# Review of a minibinder against 7,8-dihydroneopterin aldolase

Target, the aldolase from Hyphomicrobiales (possibly a single domain): MSATDRLVLKDLAIFARHGLFDAEAELGQRFYIDVTVHADLSYAENADEADGTVNWADLVEVTTTAFTERRYKLIEAATAAIAKAVLAHFDRATHVRVEVRKPSAPIEALFAYTSVIIERDRA

Starting binder, 66 residues: MTEEEKEEELRELFRKSLEWFNYMLRLKIRGNISSLSPEQLKDFVEHMTGEYKRSLAQLRKEAAAQ

The two are predicted to dock like this:
Amino acid sequence: MSATDRLVLKDLAIFARHGLFDAEAELGQRFYIDVTVHADLSYAENADEADGTVNWADLVEVTTTAFTERRYKLIEAATAAIAKAVLAHFDRATHVRVEVRKPSAPIEALFAYTSVIIERDRA
Amino acid sequence: MTEEEKEEELRELFRKSLEWFNYMLRLKIRGNISSLSPEQLKDFVEHMTGEYKRSLAQLRKEAAAQ
């Protein structure tokens, strides 16, 4: 039986300089990030101890650091970096889903945003 | 950096940011404006303006931290 318990960080706003355009690298833009972490929460439920679950402050810090520690031309790469960092940091995580939304993509079309969704299992 | 140099850097940053915003607005609207209802146009312009204001606020914050 796969664990279905999950923790969700939704709509984390992060300013970054990702993108192909020189103006994106120079001026930056806001991105919005969702991170879903699958983990067995049964220990935290029974023991009521913080070390039995995923620390929210750590999740925010790991996500932010992975997204901003370097510039990526493609948000696919930035999104994959978050997924890798989350799994590397949280031993209890068995699966992660990361969505990065880019509302200001410089494309001649009307949309709320473009986004990349990446899911990874613990190898 | 002198105060005068900081002010000039900020003015240049705002100029570039405004130029990029104008480009983005024209890029997204040209060819599409005739297909939009007035309400759709209003919502889109408000969305773009909101994102622009938030980005500009971050750039000002970064400049002030120098």

The site combined the target's Phe21 and helical Ala23, Glu26 and Leu27, its loop from Ser104 to Leu110, and a patch around Phe15, Arg17 and Arg30. The binder met it mainly with two helices.

All structures were computed, and each mutation's effect was deduced from the predicted interface rather than measured. Mutations were in the binder, and each variant was compared with the reference, the best design up to that point.

## 1. Tyr23 to Phe

With Tyr23 to Phe, the binder was predicted to bind about as before. In the first helix, tyrosine had only grazed target Phe21, whereas phenylalanine packed against it. The hydroxyl seemed dispensable, but the starting design remained the reference.

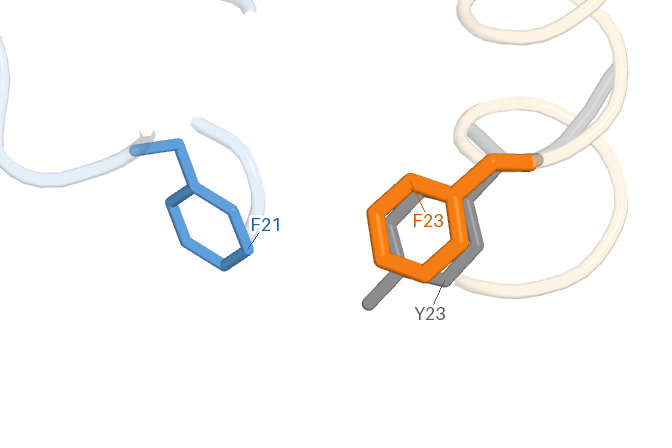
Tyr23 to Phe beside target Phe21, with the old side chain gray, the new one orange and the target blue. Here and below, any dashes link polar atoms that lie close in one sampled model; the description keeps to bonds found in a majority of the models.

## 2. Glu19 to Lys, Arg54 to Asn

Glu19 to Lys with Arg54 to Asn seemed to diminish predicted affinity. Glu19 had made no steady target contact, while Arg54, in the second helix, had pressed against the like-charged target Arg30. No reliable pose emerged to separate their effects.

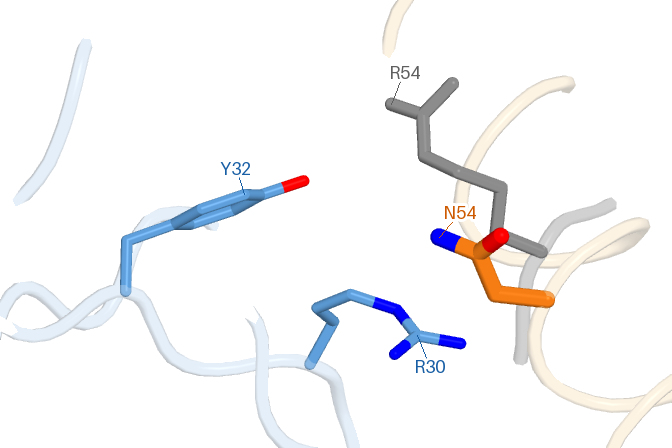
Arg54 to Asn, with target Arg30 and Tyr32.

## 3. Glu19 to Lys

In the Glu19 to Lys variant, predicted recognition was poorer than in the reference, and the pose uncertain. This charge reversal alone could therefore account for the previous result, although the contacts did not explain why.

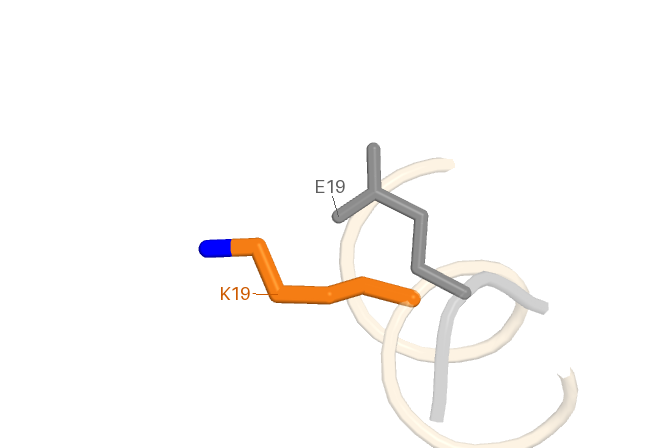
Glu19 to Lys, with no target residue close enough to draw.

## 4. Glu51 to Met, Glu62 to Tyr

Once Glu51 to Met and Glu62 to Tyr were in the sequence, computed affinity was lower. These second-helix carboxylates had formed a hydrogen bond to target Tyr32 and a salt bridge to target Arg17, respectively. Either loss might have mattered, but the variant could not be placed reliably.

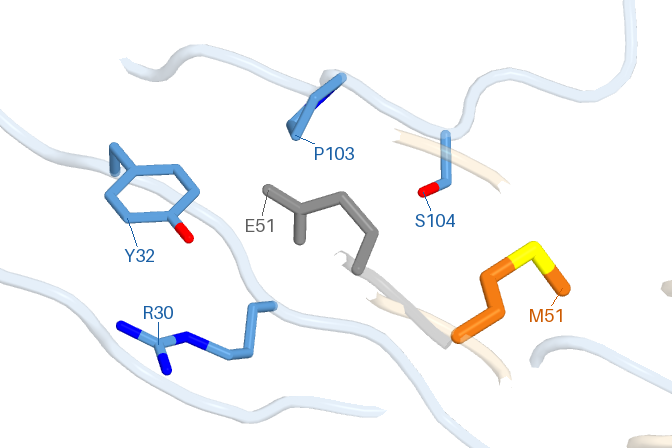
Glu51 to Met, overlaid on the earlier pose, with target Arg30, Tyr32, Pro103 and Ser104.

## 5. Leu27 to Met, Leu59 to Lys

Modelling suggested that Leu27 to Met with Leu59 to Lys lowered affinity. Binder Leu27 had rested on target Pro106, Ile107 and Glu108, and Leu59 on target Phe15 and Leu27. Lysine plausibly suited that nonpolar patch poorly, though the pose was unresolved and methionine might have contributed.

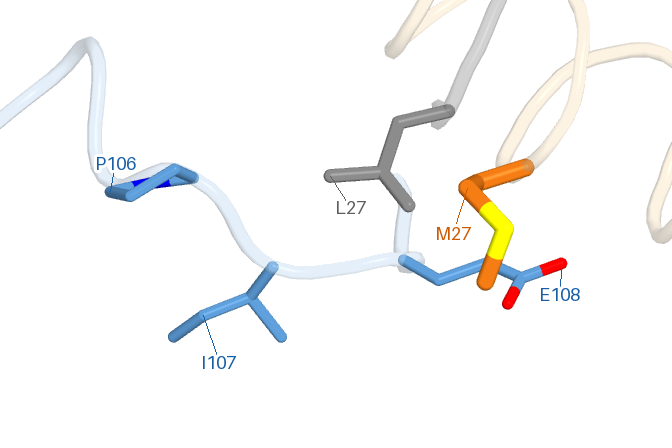
Leu27 to Met, overlaid on the earlier pose, with target Pro106, Ile107 and Glu108.

## 6. Leu27 to Tyr

With Leu27 to Tyr, the binder was expected to bind less avidly, and no dependable pose was found. Leucine's compact, branched shape may have fitted target Pro106 to Glu108 better than a large aromatic ring could.

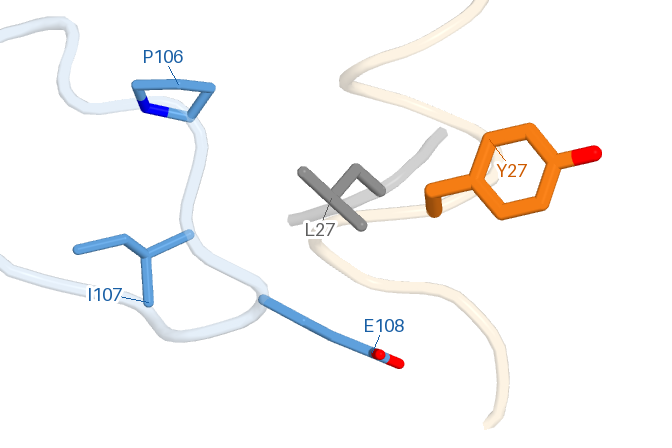
Leu27 to Tyr, overlaid on the earlier pose, with target Pro106, Ile107 and Glu108.

## 7. Trp20 to Ile, Lys28 to Met

Trp20 to Ile with Lys28 to Met appeared to reduce predicted affinity, leaving the pose in doubt. Trp20 had spanned target Phe21, Ala23, Leu27 and Pro106, while Lys28 had hydrogen-bonded to the backbone of target Ala105, Ile107 and Ala109. Isoleucine offers less surface and methionine lacks the ammonium group, so either could have been responsible.

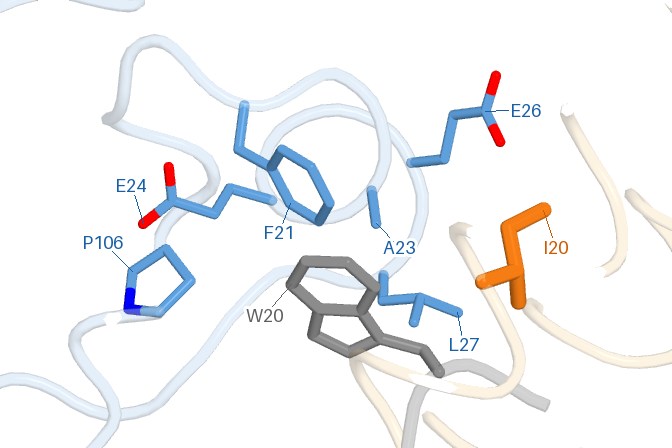
Trp20 to Ile, with target Phe21, Ala23, Glu24, Glu26, Leu27 and Pro106.

## 8. Lys16 to His, Arg54 to Gln

In the variant with Lys16 to His and Arg54 to Gln, modelled recognition fell below the reference. Lys16 had formed a salt bridge with target Glu26, which mostly neutral histidine would struggle to keep. That may have outweighed any relief of repulsion at target Arg30, but no trustworthy pose was available.

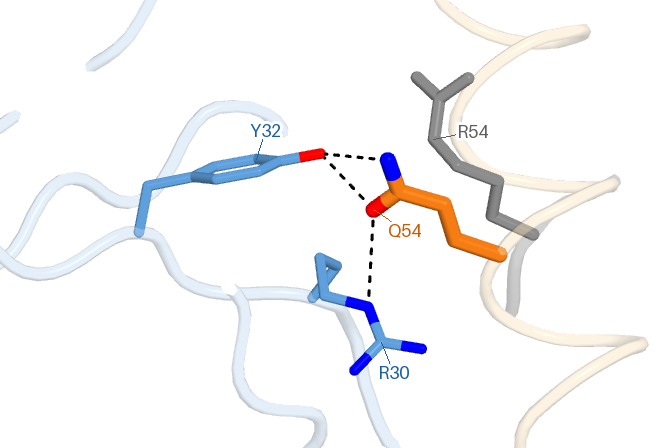
Arg54 to Gln, with target Arg30 and Tyr32.

## 9. Leu59 to Glu

Once Leu59 to Glu was introduced, predicted affinity dropped and the pose became uncertain. As with lysine earlier, a charge replaced the leucine covering target Phe15 and Leu27, suggesting a preference for a nonpolar side chain.

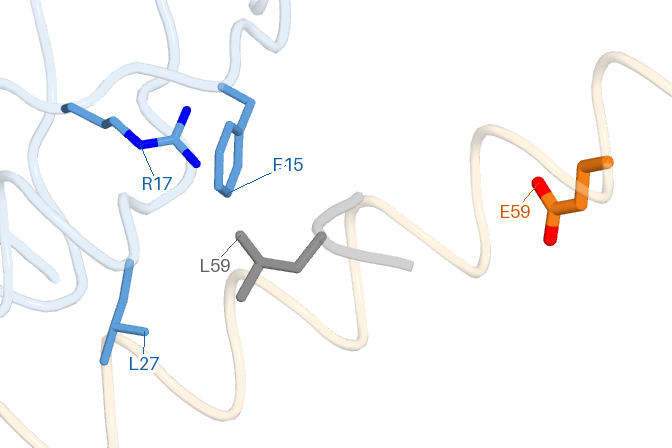
Leu59 to Glu, overlaid on the earlier pose, with target Phe15, Arg17 and Leu27.

## 10. Lys53 to Glu

The model suggested that Lys53 to Glu left affinity lower, with no settled pose. This second-helix lysine had made no lasting contact with the target, so the contacts offered no explanation.

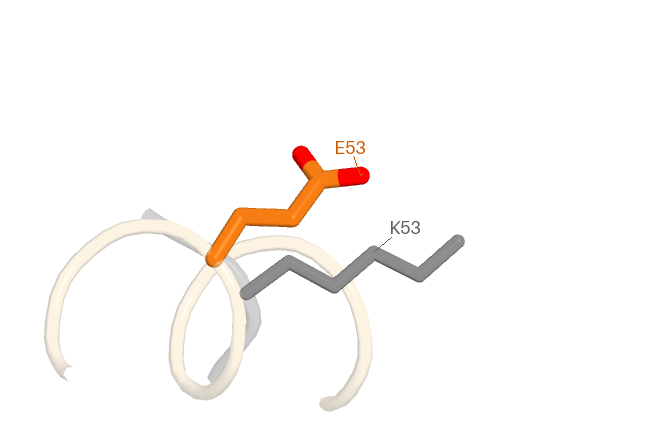
Lys53 to Glu, overlaid on the earlier pose, with no target residue in range.

## 11. Phe44 to Leu

With Phe44 to Leu, the binder was predicted to bind less tightly. Phe44 had packed from the second helix onto target Leu110. The smaller leucine may have left a gap, though the pose was too uncertain to tell.

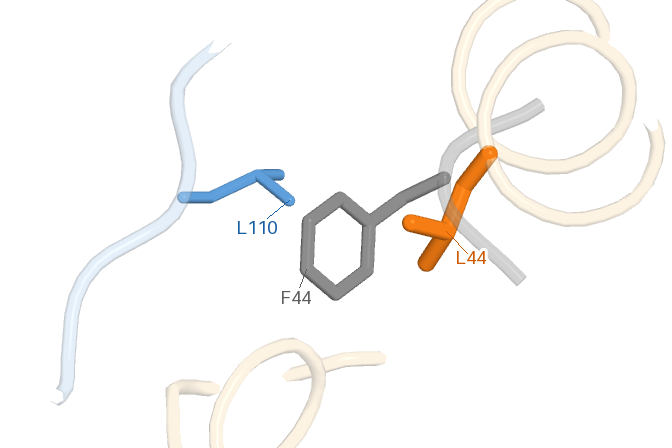
Phe44 to Leu, with target Leu110.

## 12. Leu59 to Asp

Leu59 to Asp seemed to weaken computed affinity and gave no reliable pose. Aspartate is short, charged and unfavorable in helices. Its result fitted the inference that charge was unwelcome against target Phe15 and Leu27.

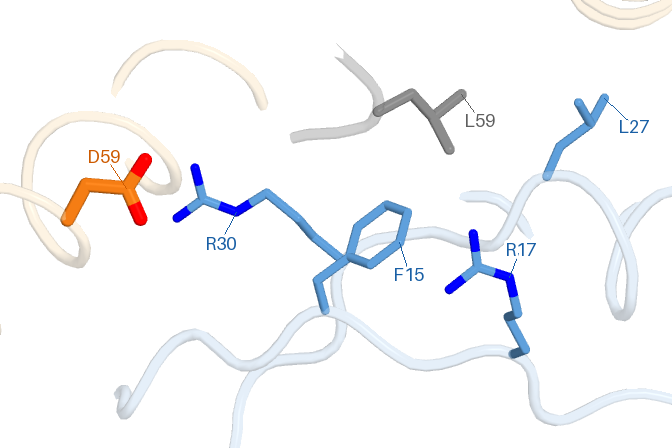
Leu59 to Asp, overlaid on the earlier pose, with target Phe15, Arg17, Leu27 and Arg30.

## 13. Ser17 to Trp, Arg54 to Asn

In the variant with Ser17 to Trp and Arg54 to Asn, predicted recognition improved. Tryptophan, like serine, only brushed target Leu27. Asn54 replaced the like-charge encounter with a hydrogen bond to target Arg30 and packed on target Phe15. That offered a plausible explanation, although neither mutation was isolated. Both entered the reference.

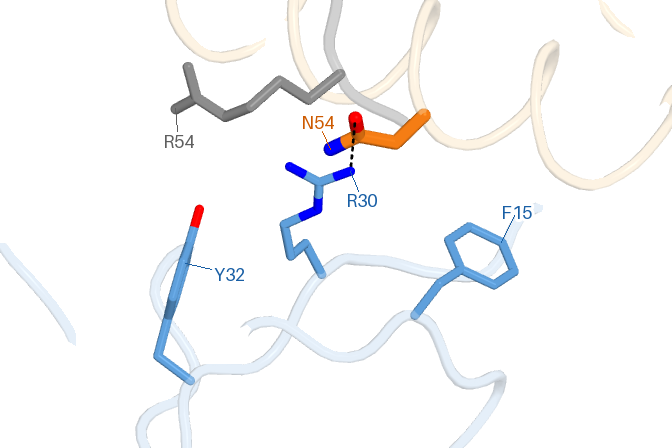
Arg54 to Asn, with target Phe15, Arg30 and Tyr32.

## 14. Ile33 to Gly

Once Ile33 to Gly was added, computed affinity was much higher, and this variant became the reference. Neither residue contacted the target steadily, so direct contacts did not explain the gain. Glycine permits backbone angles that isoleucine resists and may have eased the loop between the binder's helices.

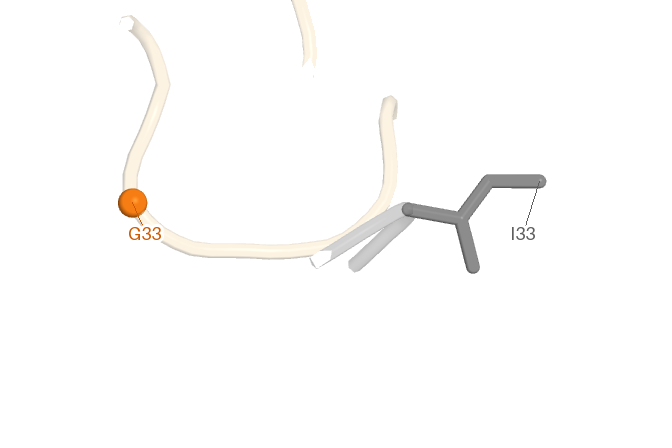
Ile33 to Gly, with the old binder overlaid on the new pose and no target residue in range.

## 15. Leu10 to Glu, Tyr23 to Phe

Modelling suggested that Leu10 to Glu with Tyr23 to Phe raised affinity. Position 10 stayed clear of the target, and both rings at 23 packed on target Phe21. Elsewhere, binder Leu13 and Trp17 gained packing on target Leu27, and Lys28 gained a hydrogen bond to the backbone of target Ala105. The first helix may have seated better. Phe23 alone had been neutral in the starting design, but neither mutation was isolated here. Both were kept.

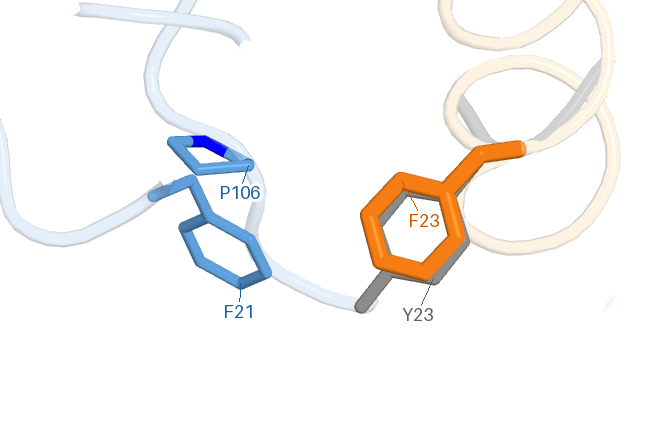
Tyr23 to Phe, with target Phe21 and Pro106.

## 16. Gly33 to Ile, Asn54 to Lys

With Gly33 to Ile and Asn54 to Lys, the binder was expected to bind far less avidly. Position 33 still made no steady contact, while Lys54 traded packing on target Phe15 for a like-charge approach to target Arg30. Binder Trp17 lost its packing on target Leu27, and Glu51 its hydrogen bond to target Ser104. Removing the beneficial glycine and restoring positive charge could both have contributed.

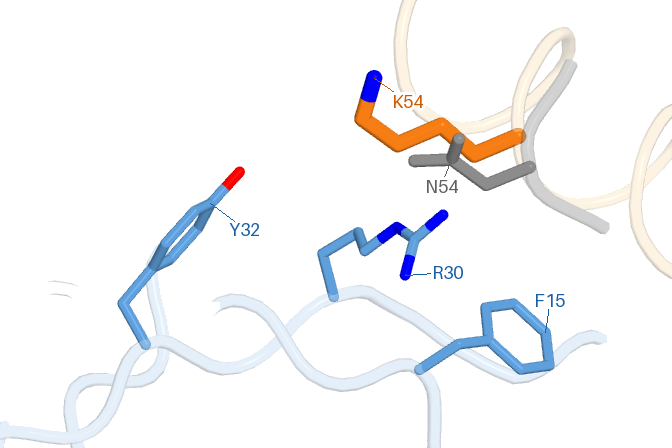
Asn54 to Lys, with target Phe15, Arg30 and Tyr32.

## 17. Leu36 to Met, His47 to Phe

Leu36 to Met with His47 to Phe appeared to diminish predicted affinity. In the binder's loop, methionine only skimmed target Leu110, where leucine had packed. Phe47 lay against target Pro103 and Ser104 but lacked histidine's hydrogen bond to the serine. The Trp17 and Glu51 contacts lost in the previous variant disappeared again. The cost may have reflected looser packing, lost hydrogen bonds or both.

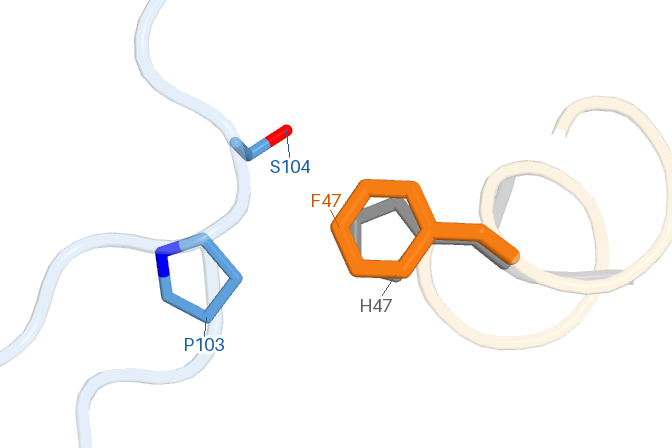
His47 to Phe, with target Pro103 and Ser104.

## 18. His47 to Phe, Glu51 to Asp

In the variant with His47 to Phe and Glu51 to Asp, predicted recognition roughly equalled that of the reference, which was retained. Both positions lost hydrogen bonds to target Ser104. Phe47 packed on target Arg30, Tyr32 and Pro103, and its backbone hydrogen-bonded to that arginine. Asp51 kept the bond to the backbone of target Arg30, adding a salt bridge to its side chain and packing on target Phe15. These gains may have offset the losses, which included binder Leu13 on target Leu27 and Lys16 on target Glu26.

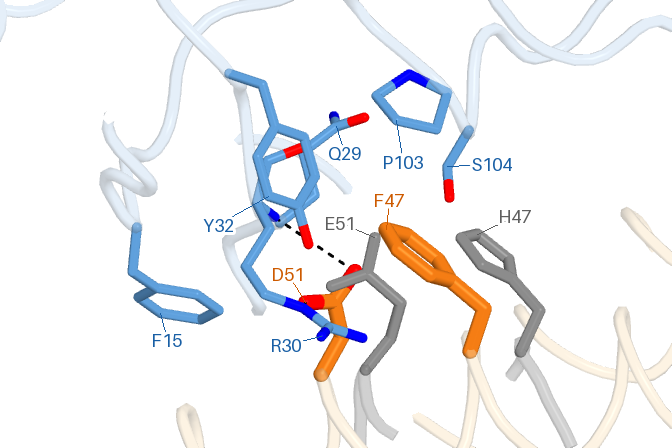
His47 to Phe and Glu51 to Asp, with target Phe15, Gln29, Arg30, Tyr32, Pro103 and Ser104.

## The best design and what the predictions favored

Variant 15 was best overall, with a confidently modelled interface and predicted binding far better than the start. It carried Leu10 to Glu, Ser17 to Trp, Tyr23 to Phe, Ile33 to Gly and Arg54 to Asn.

Final binder: MTEEEKEEEERELFRKWLEWFNFMLRLKIRGNGSSLSPEQLKDFVEHMTGEYKNSLAQLRKEAAAQ

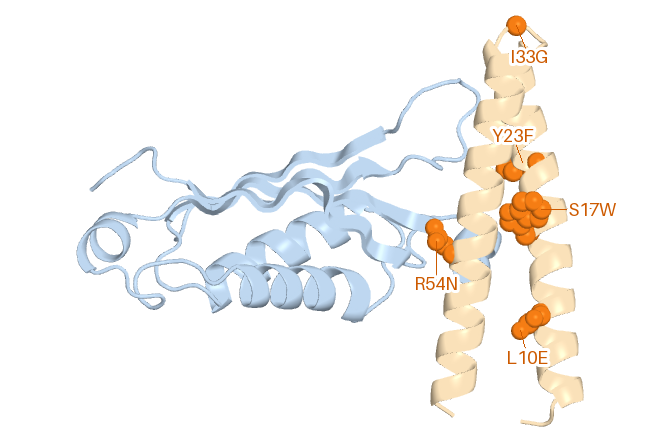
The final complex, with the target pale blue, the binder pale orange and the changed side chains as orange spheres.

The predictions favored a largely nonpolar first helix: Trp20 across target Phe21, Leu27 and Pro106, flanked by binder Leu13, Trp17, Phe23, Met24 and Leu27. Binder Lys28 supplied hydrogen bonds to the target loop's backbone, and Leu36 covered target Leu110. Glycine at binder position 33 gave the clearest isolated gain.

On the second helix, the favored arrangement was neutral Asn54 near target Phe15 and Arg30, an acid at 51, and Glu62 opposite target Arg17. His47 with Glu51 did about as well as Phe47 with Asp51. These preferences rested on paired mutations.

In the starting design, the predictions disfavored charge at binder position 59, tyrosine at 27, leucine at 44, and charge reversal at 19 or 53. Less directly, they argued against placing a positive side chain beside target Arg30.